Client: A tryptophan on one of the target's helices meets both a phenylalanine and a leucine of my 92-residue minibinder. The target is a Ulp1 protease family protein from Heracleum sosnowskyi, possibly just one domain.

Target: MLVANKSKRFILAPYIQDDHWMLLLFCLYESVIYVFDSLRKERKIRLTTPARTAFKLYVPEGGLRNNRKEFLWHHTEVQCPQQEGGTECGFYVMRYMHDIVMLSQKNPNVNWKVGLGSRSYTKKEINEIRELWAKCFTLECL

Starting binder: GDDERRRILERADRKLSRLIQRAQSGRPPSSSLPDSDIAVIFISSRPIPPVTASEVFSFFRGDEFPDPETAKKVMAFFLPVLFLAFYRLLES

Consultant: That is target W133, beside binder F60 and L82. Your binder also pairs its strand with target F10 to L12. All structures and outcomes here are computed, with nothing measured at the bench. Each step is compared with the current lead, initially your starting binder.

Client: Does the swap A39I tend to improve or spoil binding?

Consultant: The prediction suggests neither. The pose shifts, but this strand position still touches target K8 and Y58 and keeps its backbone hydrogen bonds to F10 and L12, which need no particular side chain.

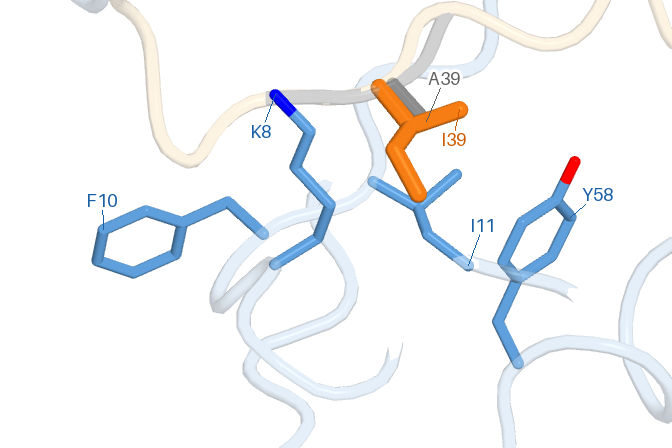
A39I near target K8, F10, I11 and Y58, with the old side chain gray, the new one orange and target residues blue. Dashes in these pictures mark polar contacts in a single prediction; the text follows the consensus of the predictions, so the two can differ.

Client: Does binding rise after R88F?

Consultant: No, it is predicted to stay flat. Phenylalanine gives up this third-helix arginine's salt bridge to target E140, so that charge pair seems dispensable.

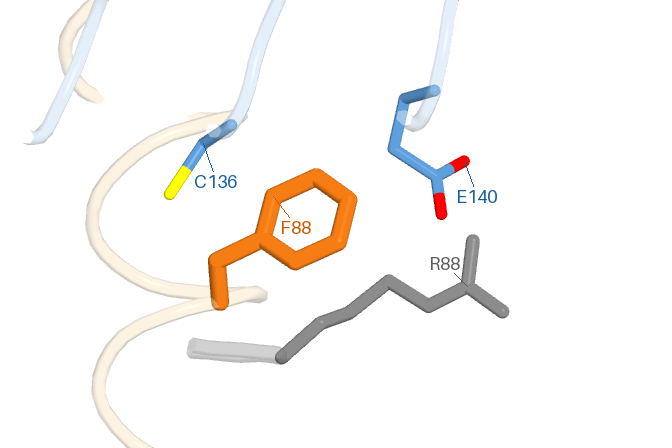
R88F with target C136 and E140.

Client: What outcome do you expect from Y87R?

Consultant: Binding is likely comparable in the model. Neither side chain holds a lasting contact with the target from this third-helix position, and contacts gained elsewhere bring no clear benefit.

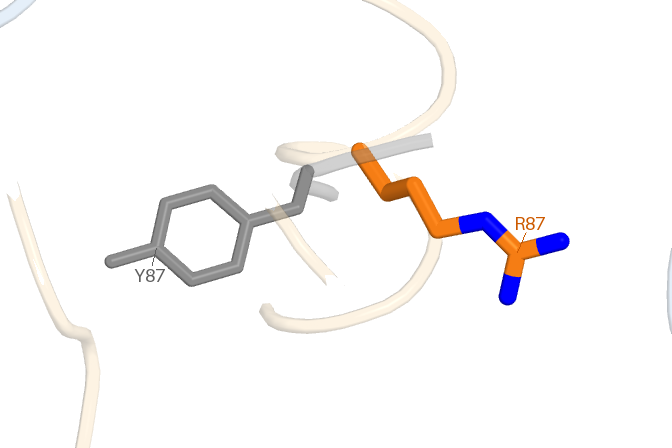
Y87R, with no target residue close enough to draw.

Client: Is complex formation favoured or disfavoured by F83Y?

Consultant: Neither, as computed. Both rings only graze target W133 from the third helix, and the added hydroxyl finds no evident partner.

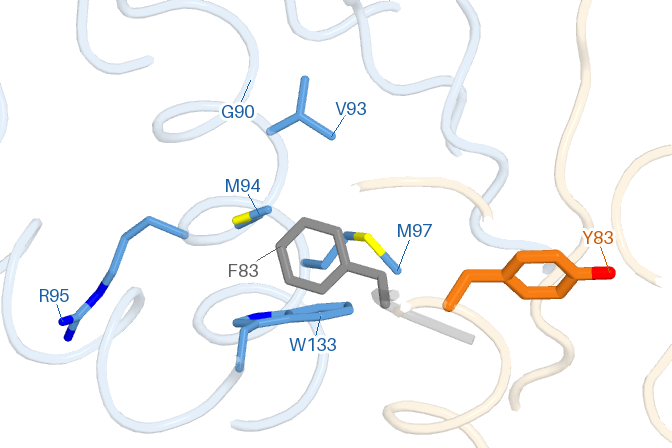
F83Y with nearby target residues including M94, M97 and W133.

Client: Would L82G help or hurt?

Consultant: It seems to do neither in the prediction. Glycine loses most of the leucine's contact with target W133, and binder F60 leaves that ring too. New contacts around the binder's strand, including V40 with target L12, may compensate.

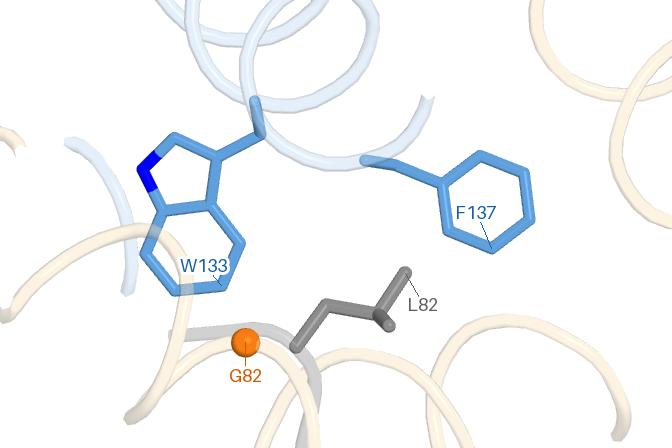
L82G with target W133 and F137.

Client: Does binding go up with L33H?

Consultant: No, modelled binding stays level. This loop position loses its backbone hydrogen bond to target K8 and now just brushes it, suggesting that the bond matters little here.

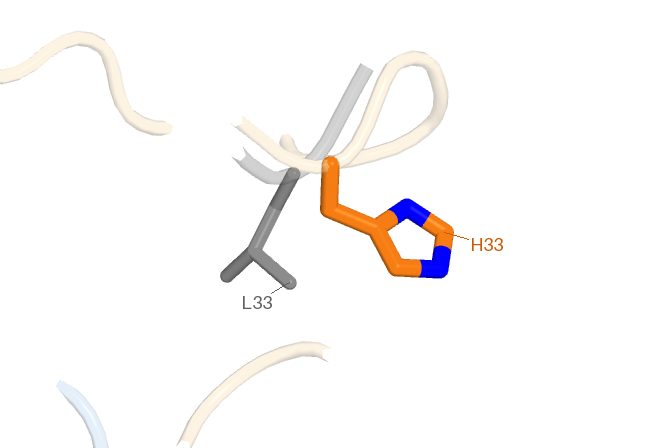
L33H, with no target residue near enough to show.

Client: How should F86W compare with the current lead?

Consultant: Expected binding is about the same. The larger ring on the third helix trades target M97 for V101, plausibly an even exchange of hydrophobic partners.

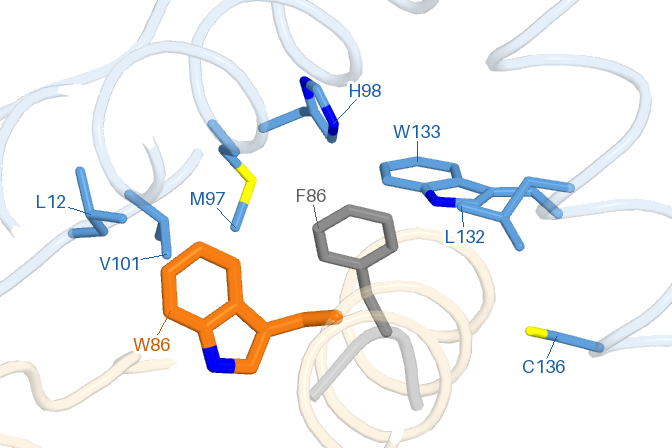
F86W among target residues including M97, H98, V101 and W133.

Client: Does A39E favour the complex or disfavour it?

Consultant: Formation is predicted to be unaffected. Glutamate keeps alanine's backbone bonds and its contacts with target K8 and Y58, without forming a salt bridge to the lysine. As with isoleucine, backbone pairing appears to be what counts.

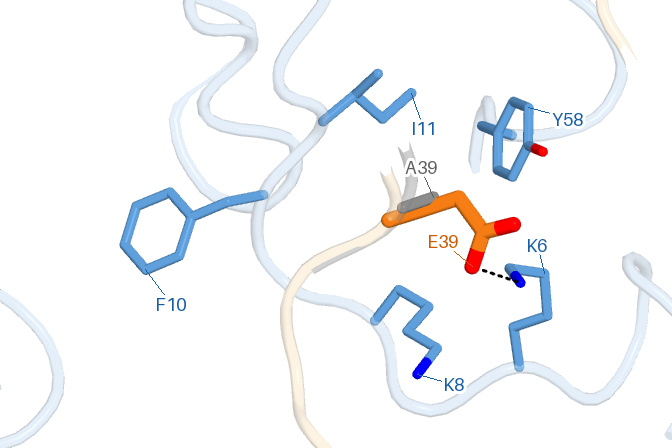
A39E with target K6, K8, F10, I11 and Y58.

Client: Does A85V tend to strengthen or weaken binding?

Consultant: Neither, by prediction. Alanine on the third helix skims target W133 and C136, whereas valine rests against W133. That extra contact is apparently not enough, and the starting binder remains the current lead.

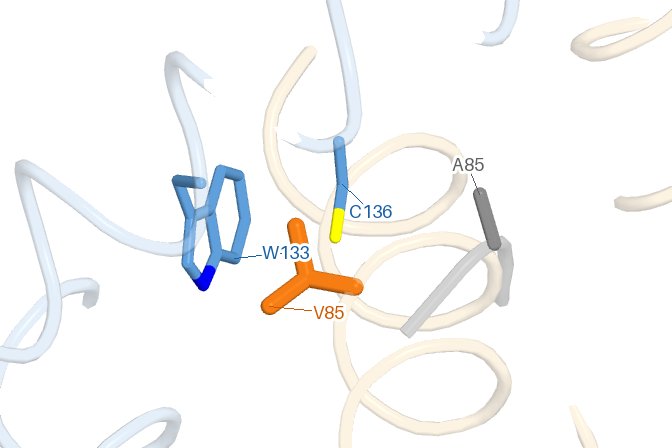
A85V with target W133 and C136, the old binder laid onto the new pose.

Client: Does binding rise with F78L?

Consultant: Yes, predicted binding rises greatly, and this becomes the current lead. Phenylalanine hardly reaches target W21, while leucine settles against W133. Binder M75, also on the third helix, gains target G90 and M94, although binder R88 loses its salt bridge. I infer that the smaller, flexible side chain lets the helix seat better on this hydrophobic surface.

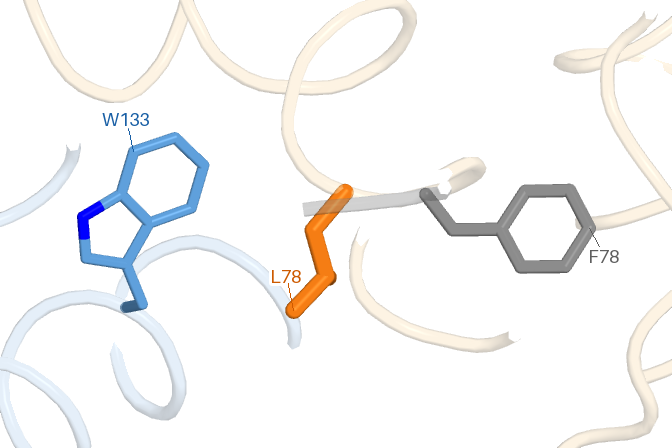
F78L with target W133, the old binder laid onto the new pose.

Client: With that carried forward, what do you expect of F83P?

Consultant: Likely improved binding, according to the model, so the current lead now carries F78L+F83P. Phenylalanine here lies against target P14 and M97, and proline keeps only M97. Binder I43 gains target F55, while binder I38 loses target V101. Proline often bends a helix and may suit this one's fit, though the contacts alone don't explain the gain.

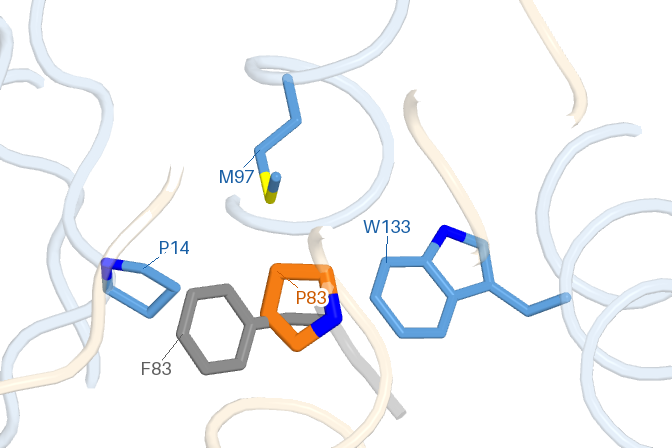
F83P with target P14, M97 and W133.

Client: On this background, is the complex favoured by R88F?

Consultant: It is disfavoured in the prediction. The arginine's faint contact with target E140 disappears, and binder S32 and I41 lose target N5 and F55 respectively. The same swap was neutral when it broke a salt bridge, so the E140 contact is a poor explanation, and the cause is unclear.

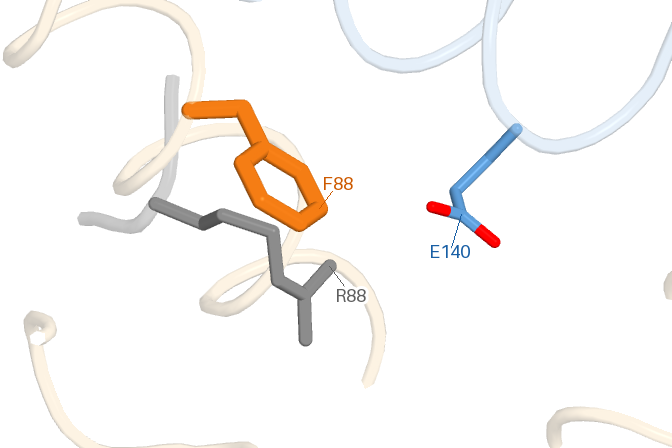
R88F with target E140.

Client: Does L90F improve binding or spoil it?

Consultant: It tends to spoil it in the model. From the third helix, the ring meets the same target residues as leucine: H98, V101 and M102. Meanwhile binder K15 shifts its hydrogen bond from the backbone of target E140 to that of L142, and binder L82 loses E140. The added bulk may nudge the helix out of place.

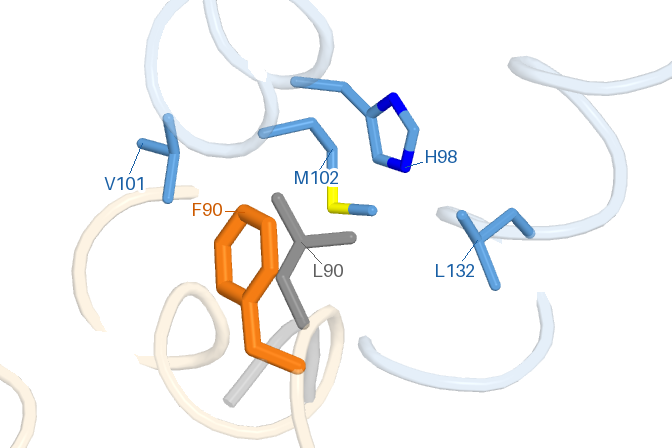
L90F with target H98, V101, M102 and L132.

Client: Is there a rise in binding after L79F?

Consultant: No, computed binding falls. The leucine nestles among target W21, G90, V93, M94 and W133. Phenylalanine keeps these and adds P14, but binder L78 loses target M94 and binder F60 loses its backbone bond to target R130. Leucine probably fills this pocket already, so a ring displaces its neighbours.

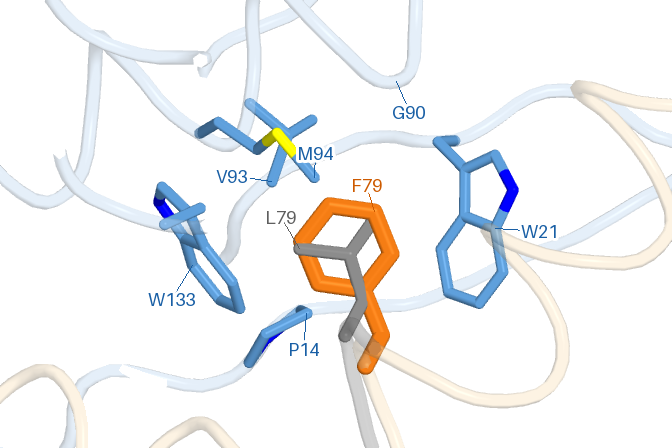
L79F with target P14, W21, G90, V93, M94 and W133.

Client: What is the outlook for I8F?

Consultant: Predicted binding is comparable, so the swap is not kept. Isoleucine on the first helix has no stable partner, while phenylalanine reaches target L142. That is the target's last residue, perhaps too peripheral to add much.

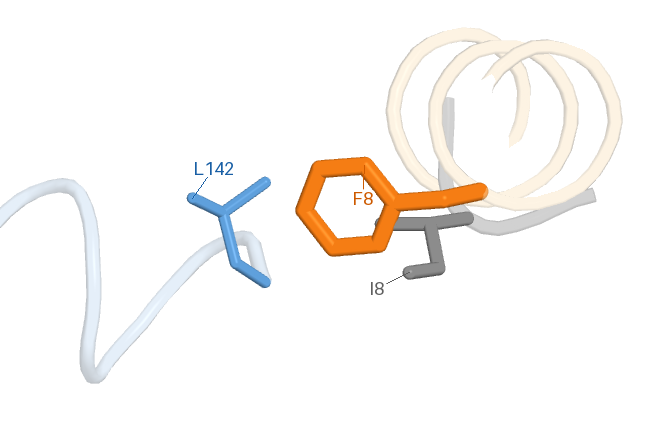
I8F with target L142.

Client: Is complex formation now favoured or disfavoured by Y87R?

Consultant: Strongly disfavoured, as modelled. In the current lead the tyrosine leans on target V101, and arginine loses that contact. Binder K15 and F60 also lose hydrogen bonds to target E140 and R130. The swap was harmless when the tyrosine had no partner, which suggests that the ring matters once it has a hydrophobic surface to cover, a job a charged side chain does poorly.

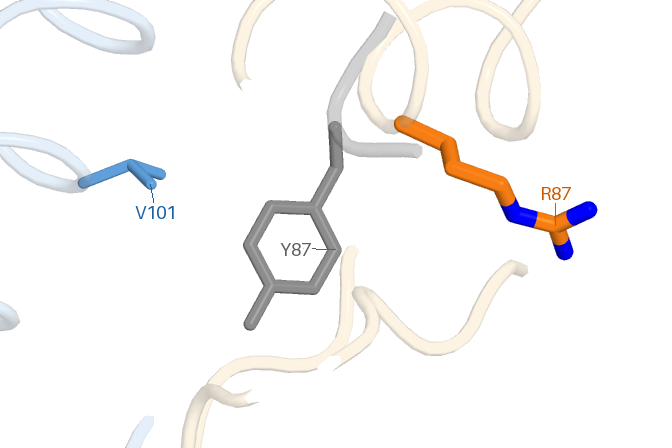
Y87R with target V101.

Client: Does R61N tend to tighten or loosen the binder's hold on the target?

Consultant: Seemingly neither, in the prediction. This second-helix arginine only skims target R130, and asparagine makes no lasting contact. Binder S32 loses its bond to target N5, as in the recent unfavourable steps, so that loss alone is unlikely to explain them.

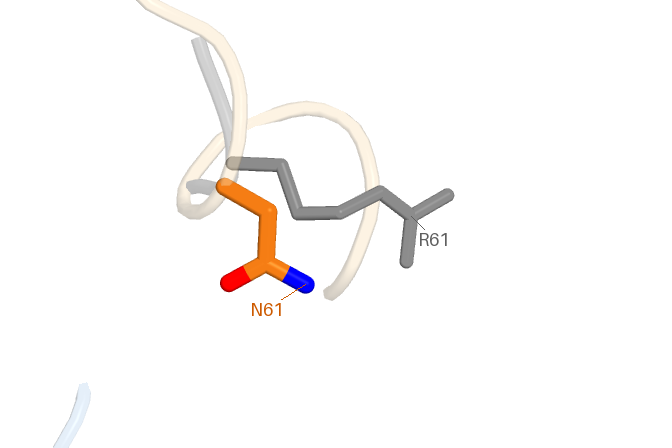
R61N, with no target residue within drawing range.

Client: Which design comes out best overall?

Consultant: The one with F78L+F83P. It is predicted to bind far better than the start, with a confidently modelled interface.

Final binder: GDDERRRILERADRKLSRLIQRAQSGRPPSSSLPDSDIAVIFISSRPIPPVTASEVFSFFRGDEFPDPETAKKVMAFLLPVLPLAFYRLLES

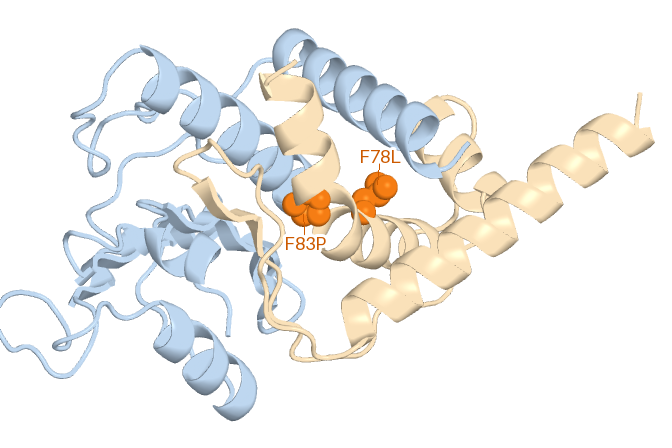
The whole final complex, with the target pale blue, the binder pale orange and the side chains changed by F78L+F83P as orange spheres.

Client: So what does this target want from a binder?

Consultant: The predictions favor a well-seated hydrophobic helix alongside a paired strand. Binder positions 37 to 41 supply backbone bonds to target R9, F10 and L12, and position 39 accepts small, branched or acidic side chains.

On the third helix, the predictions favor leucine at 78 against target M94 and W133, leucine at 79 between target W21 and W133, and proline at 83 against target M97. Tyrosine at 87 and leucine at 90 cover target V101. Binder F86 lies across target M97, L132 and W133, while binder V56, F57 and F60 cover target F137 and W133, though these last positions were never varied.

Once the helix sits this way, avoid phenylalanine at 78, 79, 83, 88 and 90, and above all arginine at 87. Extra contacts do not reliably raise predicted binding, and a swap that is harmless in one design can be costly in the next.